Client: The target is a resolvase from Nodosilinea sp. LEGE 07088: MGATAEDAMPLLSVEAVQKYLNRSRASVYRYANTDPDLLNPPYDSTKLNPEVRRDKDDPLEFRPQEVRRFAEEVLGLHPTIQIQPPEETLTHDLMRQMLQELRAIRELLEGREME
The starting nanobody is: QVQLVESGGGLVQAGGSLRLSCVVSGSDLDDYDVGWYRQAPGKQRELVAAIEIDGHLRYVDSVKGRFTISKDNAKKTVYLQMNSLKPEDTADYFCNLVADDEYGRSVWGQGTQVTVSS

A model of the two together, with the target as the first chain:
């Protein structure tokens, strides 16, 4: 196992988190640990903690493990989609493919893409 | 533009009740997560209760069974009924709306102070 397998984990967009949690975009933003005066607030276990951003105009993105933690610990949910790579043989390509599939599913399922 | 005005705070003895109101102007409530937050001196602002757009209700554990959030879409007003108040509930209470848009913009009121004496 490489020293930083988690560096290759696909990140989830706000829209992907909406689908995971079955919640509105407004709710995901309300859950998110953001601050208008501090680009990257310190970790807060009562909130959904995004990955650090370089600029306030960058979209919020979340590690799949953090989304699962929030769903289980804060919302009391058990999301049905597994994001963890299967065993140690999973590669960066599979993780990237999972993110791409979530994006594609989002595009197909959102009310805007095929209408 | 959307504005929020809270009212209903004040001084109350422990075990008492207060009802907070938050009147919203400049928009309907339908497209927002609505919520109440509180902030005690020297502490971070924390969620108290929320009504999510899809109808889910959230309460912080310390207020469950004592506080009830509700809204009246026709009056564009969000309420927080606070019963069985404790000194620990002393804080500034803020109404909050979060838009269901790509930026998730929040709108905050100026707050209303609740002080619970023992």

Consultant: The structures and binding outcomes here are computational estimates, and none has been measured.

Client: Numbering sequentially along each chain, what does the binder mutation Asp54Phe do?

Consultant: It ranks far lower than the start. Asp54, in the binder's CDR2 loop, only grazes target Asn22, Arg23 and Ser24. Phenylalanine replaces a small acid with a bulky ring, but the variant has no reliable binding pose, so contacts cannot explain the drop. The start remains the running best.

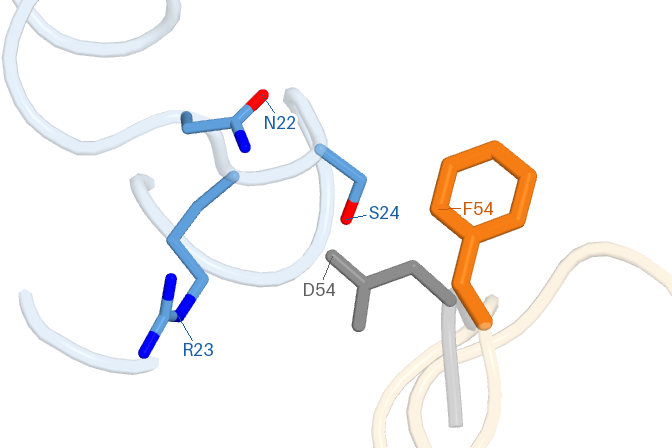
Asp54Phe overlaid on the starting pose near target Asn22, Arg23 and Ser24, with the old side chain gray, the new one orange and target residues blue. Dashes in these pictures mark polar contacts in a single prediction; some don't hold up in repeat predictions, and the text doesn't count them.

Client: What about Tyr103Lys in CDR3?

Consultant: The modelled interface improves, making this the running best. Both side chains only brush target Tyr29, so local contacts say little. Elsewhere, binder Glu52 now packs against its salt-bridge partner, target Arg30, which suggests an indirect benefit.

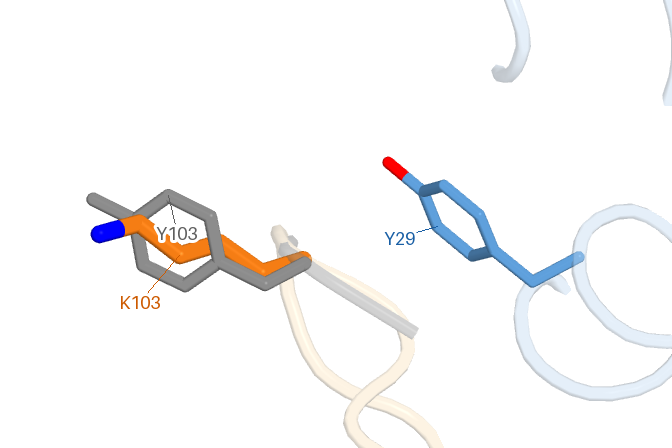
Tyr103Lys beside target Tyr29.

Client: With Lys103 in place, how does Asp33Val fare?

Consultant: It ranks much lower. Asp33 in CDR1 lies against target Ala26 and Ser27, hydrogen-bonds to that serine and forms a salt bridge with target Arg30. Valine can supply neither polar interaction, which probably explains why the variant cannot be placed with confidence.

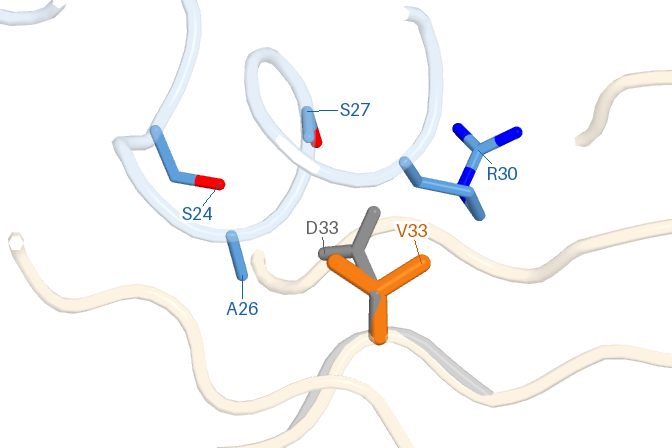
Asp33Val overlaid on the earlier pose, with target Ala26, Ser27 and Arg30.

Client: And His56Ile in CDR2?

Consultant: The modelled interface deteriorates, so histidine stays. Isoleucine still rests against target Arg23, and binder Ile53 gains contact with target Ala26, but binder Glu52 loses its packing against target Arg30. That loss may matter, or a polar ring may simply suit the neighboring arginine better than a hydrocarbon does.

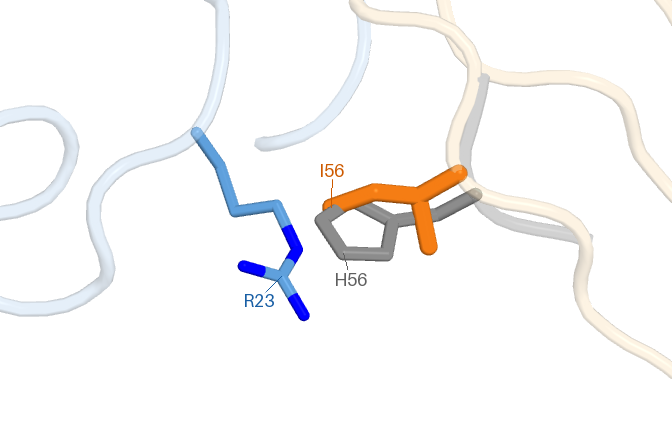
His56Ile beside target Arg23.

Client: What happens with Asp101Pro?

Consultant: It ranks far below the running best. Asp101 in CDR3 has only glancing contact with target Arg25 and Tyr29, yet the variant has no dependable pose. Proline restricts the backbone and removes its amide hydrogen, so it may distort the loop that presents the adjacent binder residues.

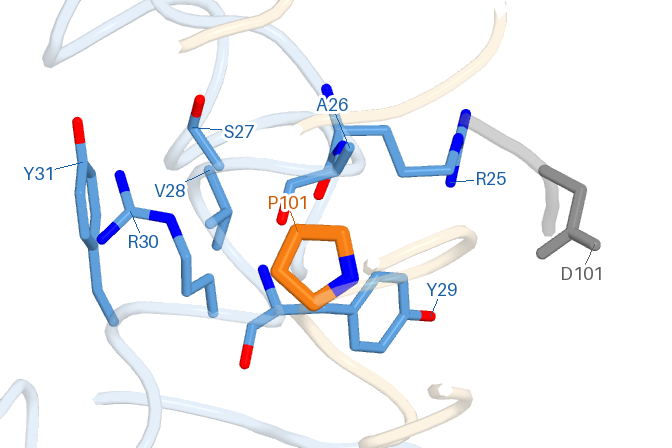
Asp101Pro overlaid on the earlier pose, with target Arg25 through Tyr31.

Client: How about Asp54Phe/Asp100Glu?

Consultant: This variant ranks higher and becomes the running best. Phe54 packs against target Asn22, Arg23 and Ser24, a loop that aspartate hardly reaches. In CDR3, Glu100 keeps the hydrogen bonds to the backbone of target Arg25 and Ala26, while its packing shifts from Ala26 to Arg25.

Asp54Phe alone ranks far lower in the starting design, so context matters. The longer glutamate might let the ring settle, but Lys103 is also present now, and no single mutation can take the credit.

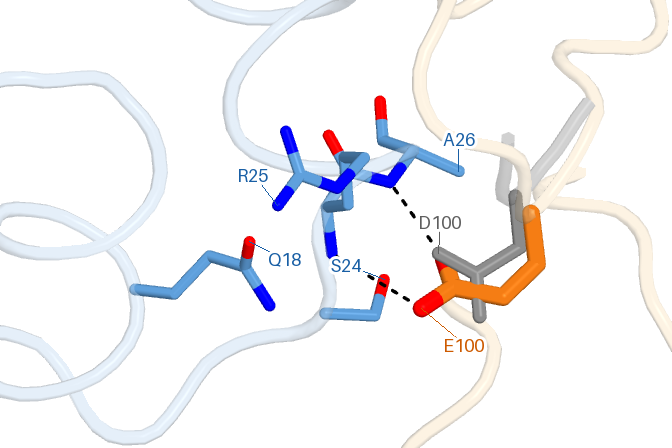
Asp100Glu with target Ser24, Arg25 and Ala26.

Client: Building on that pair, what does Glu52Ile do?

Consultant: The modelled interface deteriorates sharply. Glu52 in CDR2 forms a salt bridge with target Arg23, and both hydrogen-bonds to and lies against target Tyr31. Isoleucine offers no charge or side-chain hydrogen bonding, a likely reason that no convincing pose emerges.

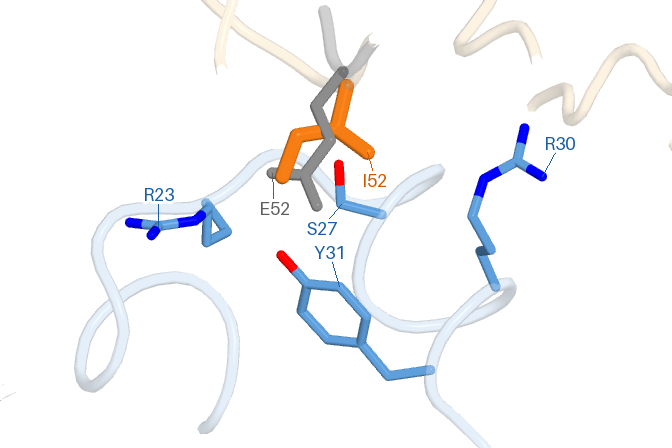
Glu52Ile overlaid on the earlier pose, with target Arg23, Arg30 and Tyr31.

Client: And Arg58Gln, also in CDR2?

Consultant: It ranks higher and is carried forward. Arg58 leans on target Tyr31, whereas glutamine hydrogen-bonds to target Arg30, and binder Ala50 no longer packs against that arginine. A neutral amide plausibly suits this arginine-rich surface because it can accept a hydrogen bond without bringing another positive charge.

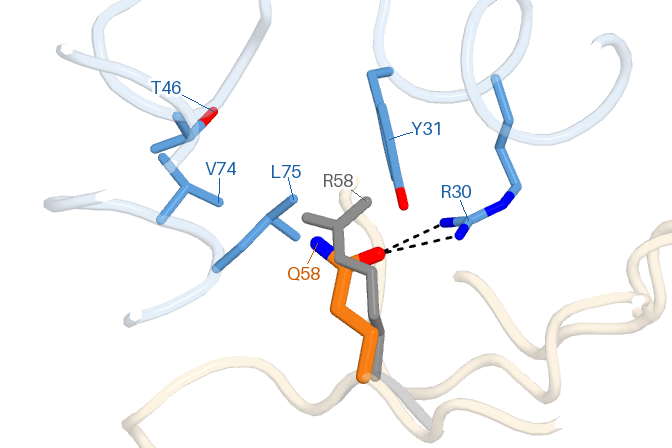
Arg58Gln with target Arg30, Tyr31, Val74 and Leu75.

Client: What comes of Asp28Thr/Ala99Ser?

Consultant: The ranking is essentially unchanged, and neither mutation is kept. Binder position 28 in CDR1 makes no consistent target contact with either side chain. At position 99 in CDR3, alanine and serine alike just skim target Ala26, so the added hydroxyl appears to contribute little.

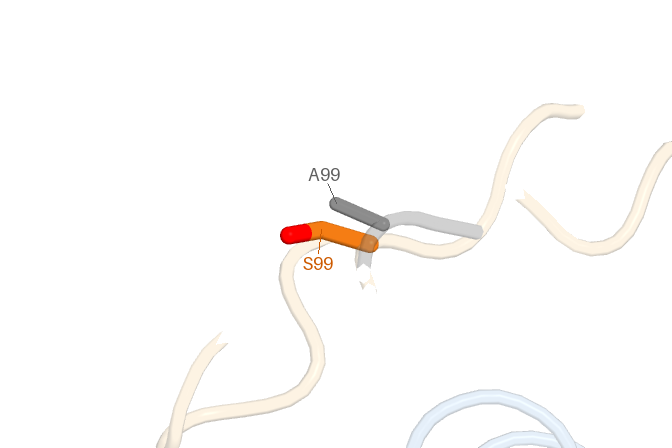
Ala99Ser, with no target residue near enough to draw.

Client: How does Phe54Val/Lys103Pro compare?

Consultant: It ranks lower than the running best. Valine loses the ring's packing against target Asn22, Arg23 and Ser24, presumably because it is too short. Proline grazes target Tyr29 as lysine does, but neighboring binder Glu102 loses its backbone hydrogen bond to that tyrosine. Either loss, or both, could be responsible.

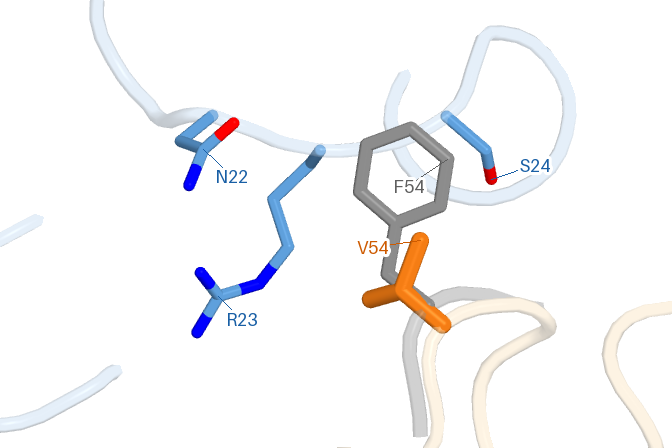
Phe54Val with target Asn22, Arg23 and Ser24.

Client: What about Ala50Asp/Ile53Glu in CDR2?

Consultant: The modelled interface deteriorates badly, leaving no trustworthy pose. In the running best, Ala50 sits at the fringe of target Arg30 and Ile53 packs against target Ser24. Acids might seem suited to a basic target, but these would crowd negative charge around binder Glu52 and remove a hydrophobic contact. Their separate effects are unknown.

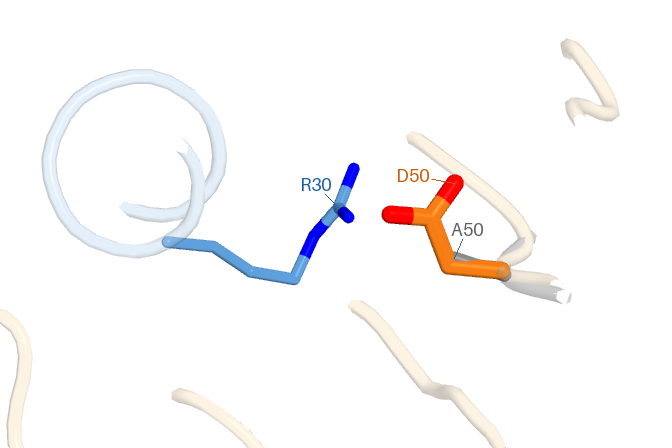
Ala50Asp overlaid on the earlier pose beside target Arg30.

Client: And Asp33Thr/Lys103Ala?

Consultant: That pair ranks far lower and cannot be placed reliably. Threonine has a hydroxyl but cannot reproduce Asp33's salt bridge to target Arg30. Since Lys103 only brushes target Tyr29, position 33 is the likelier cause, although this variant does not isolate it.

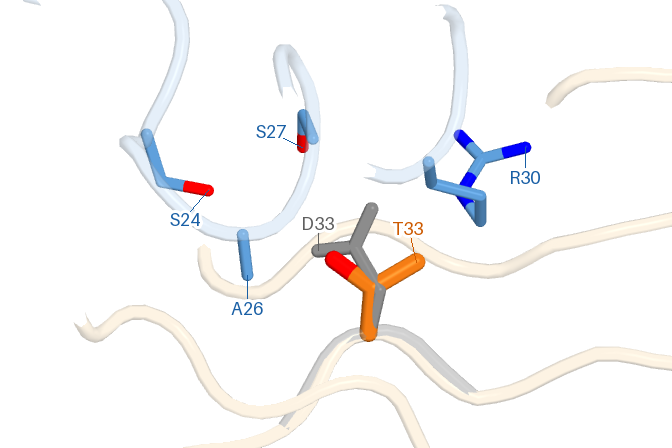
Asp33Thr overlaid on the earlier pose, with target Ala26, Ser27 and Arg30.

Client: What does Ile53Ser/Glu100Ile do?

Consultant: It also ranks much lower, with an uncertain pose. Serine offers less surface than Ile53 for packing against target Ser24. Isoleucine at 100 removes a carboxylate where the binder hydrogen-bonds to the backbone of target Arg25 and Ala26. Both changes could contribute.

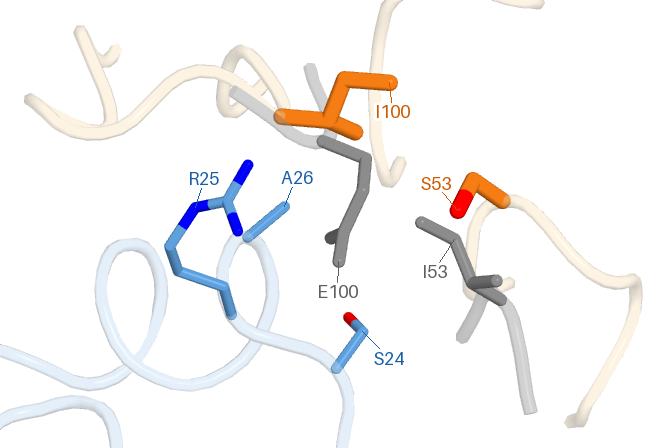
Ile53Ser/Glu100Ile with target Ser24, Arg25 and Ala26.

Client: How does Asp33Asn fare?

Consultant: The modelled interface deteriorates severely, and no credible pose results. Asparagine is close to aspartate in size and could in principle still hydrogen-bond to target Ser27, but it is neutral. This points to the charge pairing with target Arg30 as the key feature.

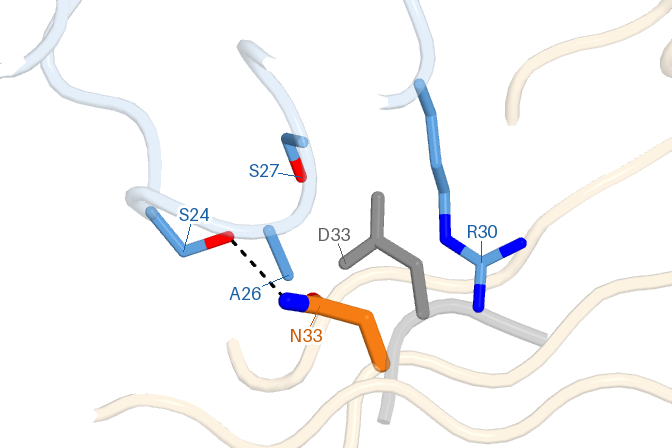
Asp33Asn with target Ala26, Ser27 and Arg30.

Client: And Asp33Tyr?

Consultant: This variant ranks far lower, without a dependable pose. The ring may crowd target Ala26 and Ser27, where aspartate fits closely. Still, losing the salt bridge to target Arg30 is the simpler explanation, since valine, threonine and asparagine lack the charge too.

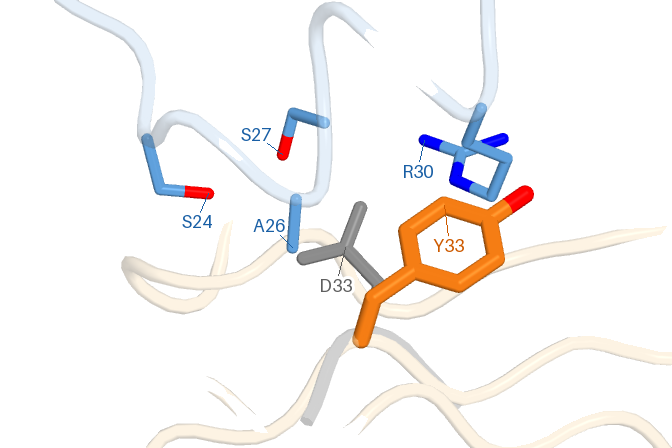
Asp33Tyr overlaid on the earlier pose, with target Ala26, Ser27 and Arg30.

Client: What happens with Glu100Trp?

Consultant: It falls far down the ranking, and its placement is unreliable. Glu100 hydrogen-bonds to target Arg25 and Ala26 at the start of a helix, where exposed backbone amides typically welcome a carboxylate. Aspartate and glutamate both make these bonds, whereas a bulky, neutral indole probably cannot.

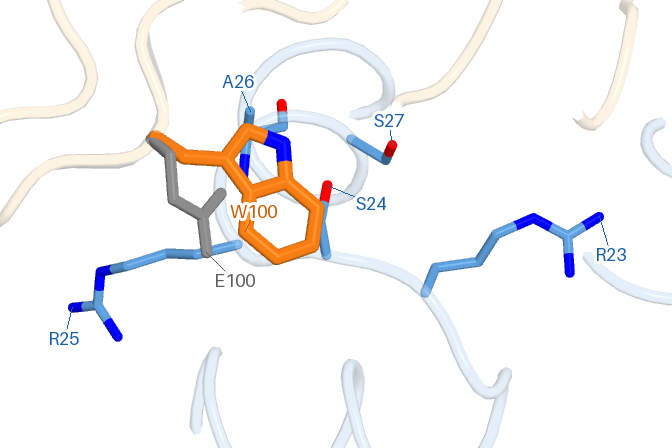
Glu100Trp overlaid on the earlier pose, with target Arg23 through Ser27.

Client: What about Asp28Thr alone?

Consultant: It ranks about level with the running best, which stays as it is. Neither side chain holds a target contact, so this acid appears dispensable.

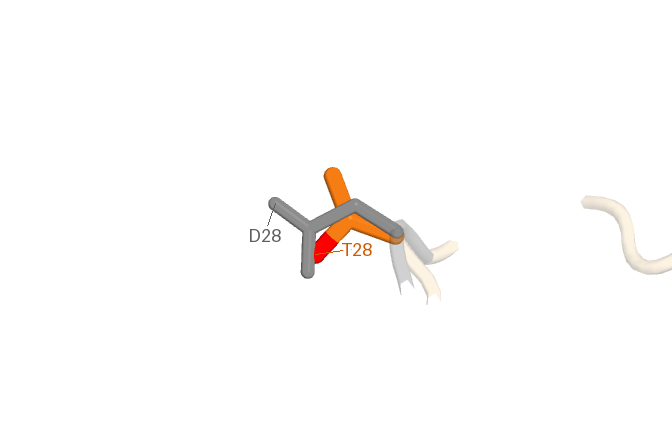
Asp28Thr, with no target residue near enough to draw.

Client: Which design is best overall?

Consultant: The one carrying Asp54Phe/Arg58Gln/Asp100Glu/Tyr103Lys. It ranks far higher than the start, though confidence in its predicted interface is moderate.

Its sequence is: QVQLVESGGGLVQAGGSLRLSCVVSGSDLDDYDVGWYRQAPGKQRELVAAIEIFGHLQYVDSVKGRFTISKDNAKKTVYLQMNSLKPEDTADYFCNLVAEDEKGRSVWGQGTQVTVSS

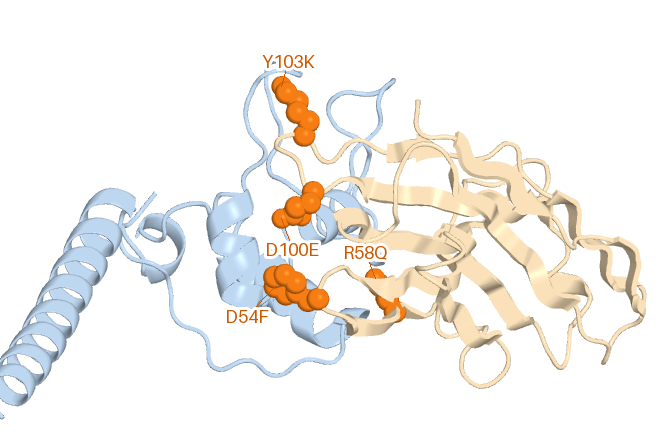
The final complex, with the target pale blue, the binder pale orange and side chains that differ from the start as orange spheres.

Client: So what does this target want from a binder?

Consultant: The predictions favor precisely placed acids facing the target's loop and helix from Asn22 to Tyr31. Binder Asp33 pairs with target Arg30 and hydrogen-bonds to Ser27. Binder Glu52 bridges target Arg23 and Arg30 and hydrogen-bonds to Tyr31. Binder Glu100 meets the backbone where the helix begins.

Around those acids, they favor neutral Gln58 and His56 as hydrogen-bonding partners for the target's arginines. Packing comes from binder Ile53, Val98 and Phe54, with that ring favored only in designs that also carry Glu100 and Lys103. The backbone of binder Asp101 and Glu102 hydrogen-bonds to the target as well, and the variants with proline at 101 or 103 rank lower.

The predictions argue against neutral replacements at binder positions 33, 52 and 100, isoleucine at 56, proline in that stretch of CDR3, and adding acids at 50 and 53 together.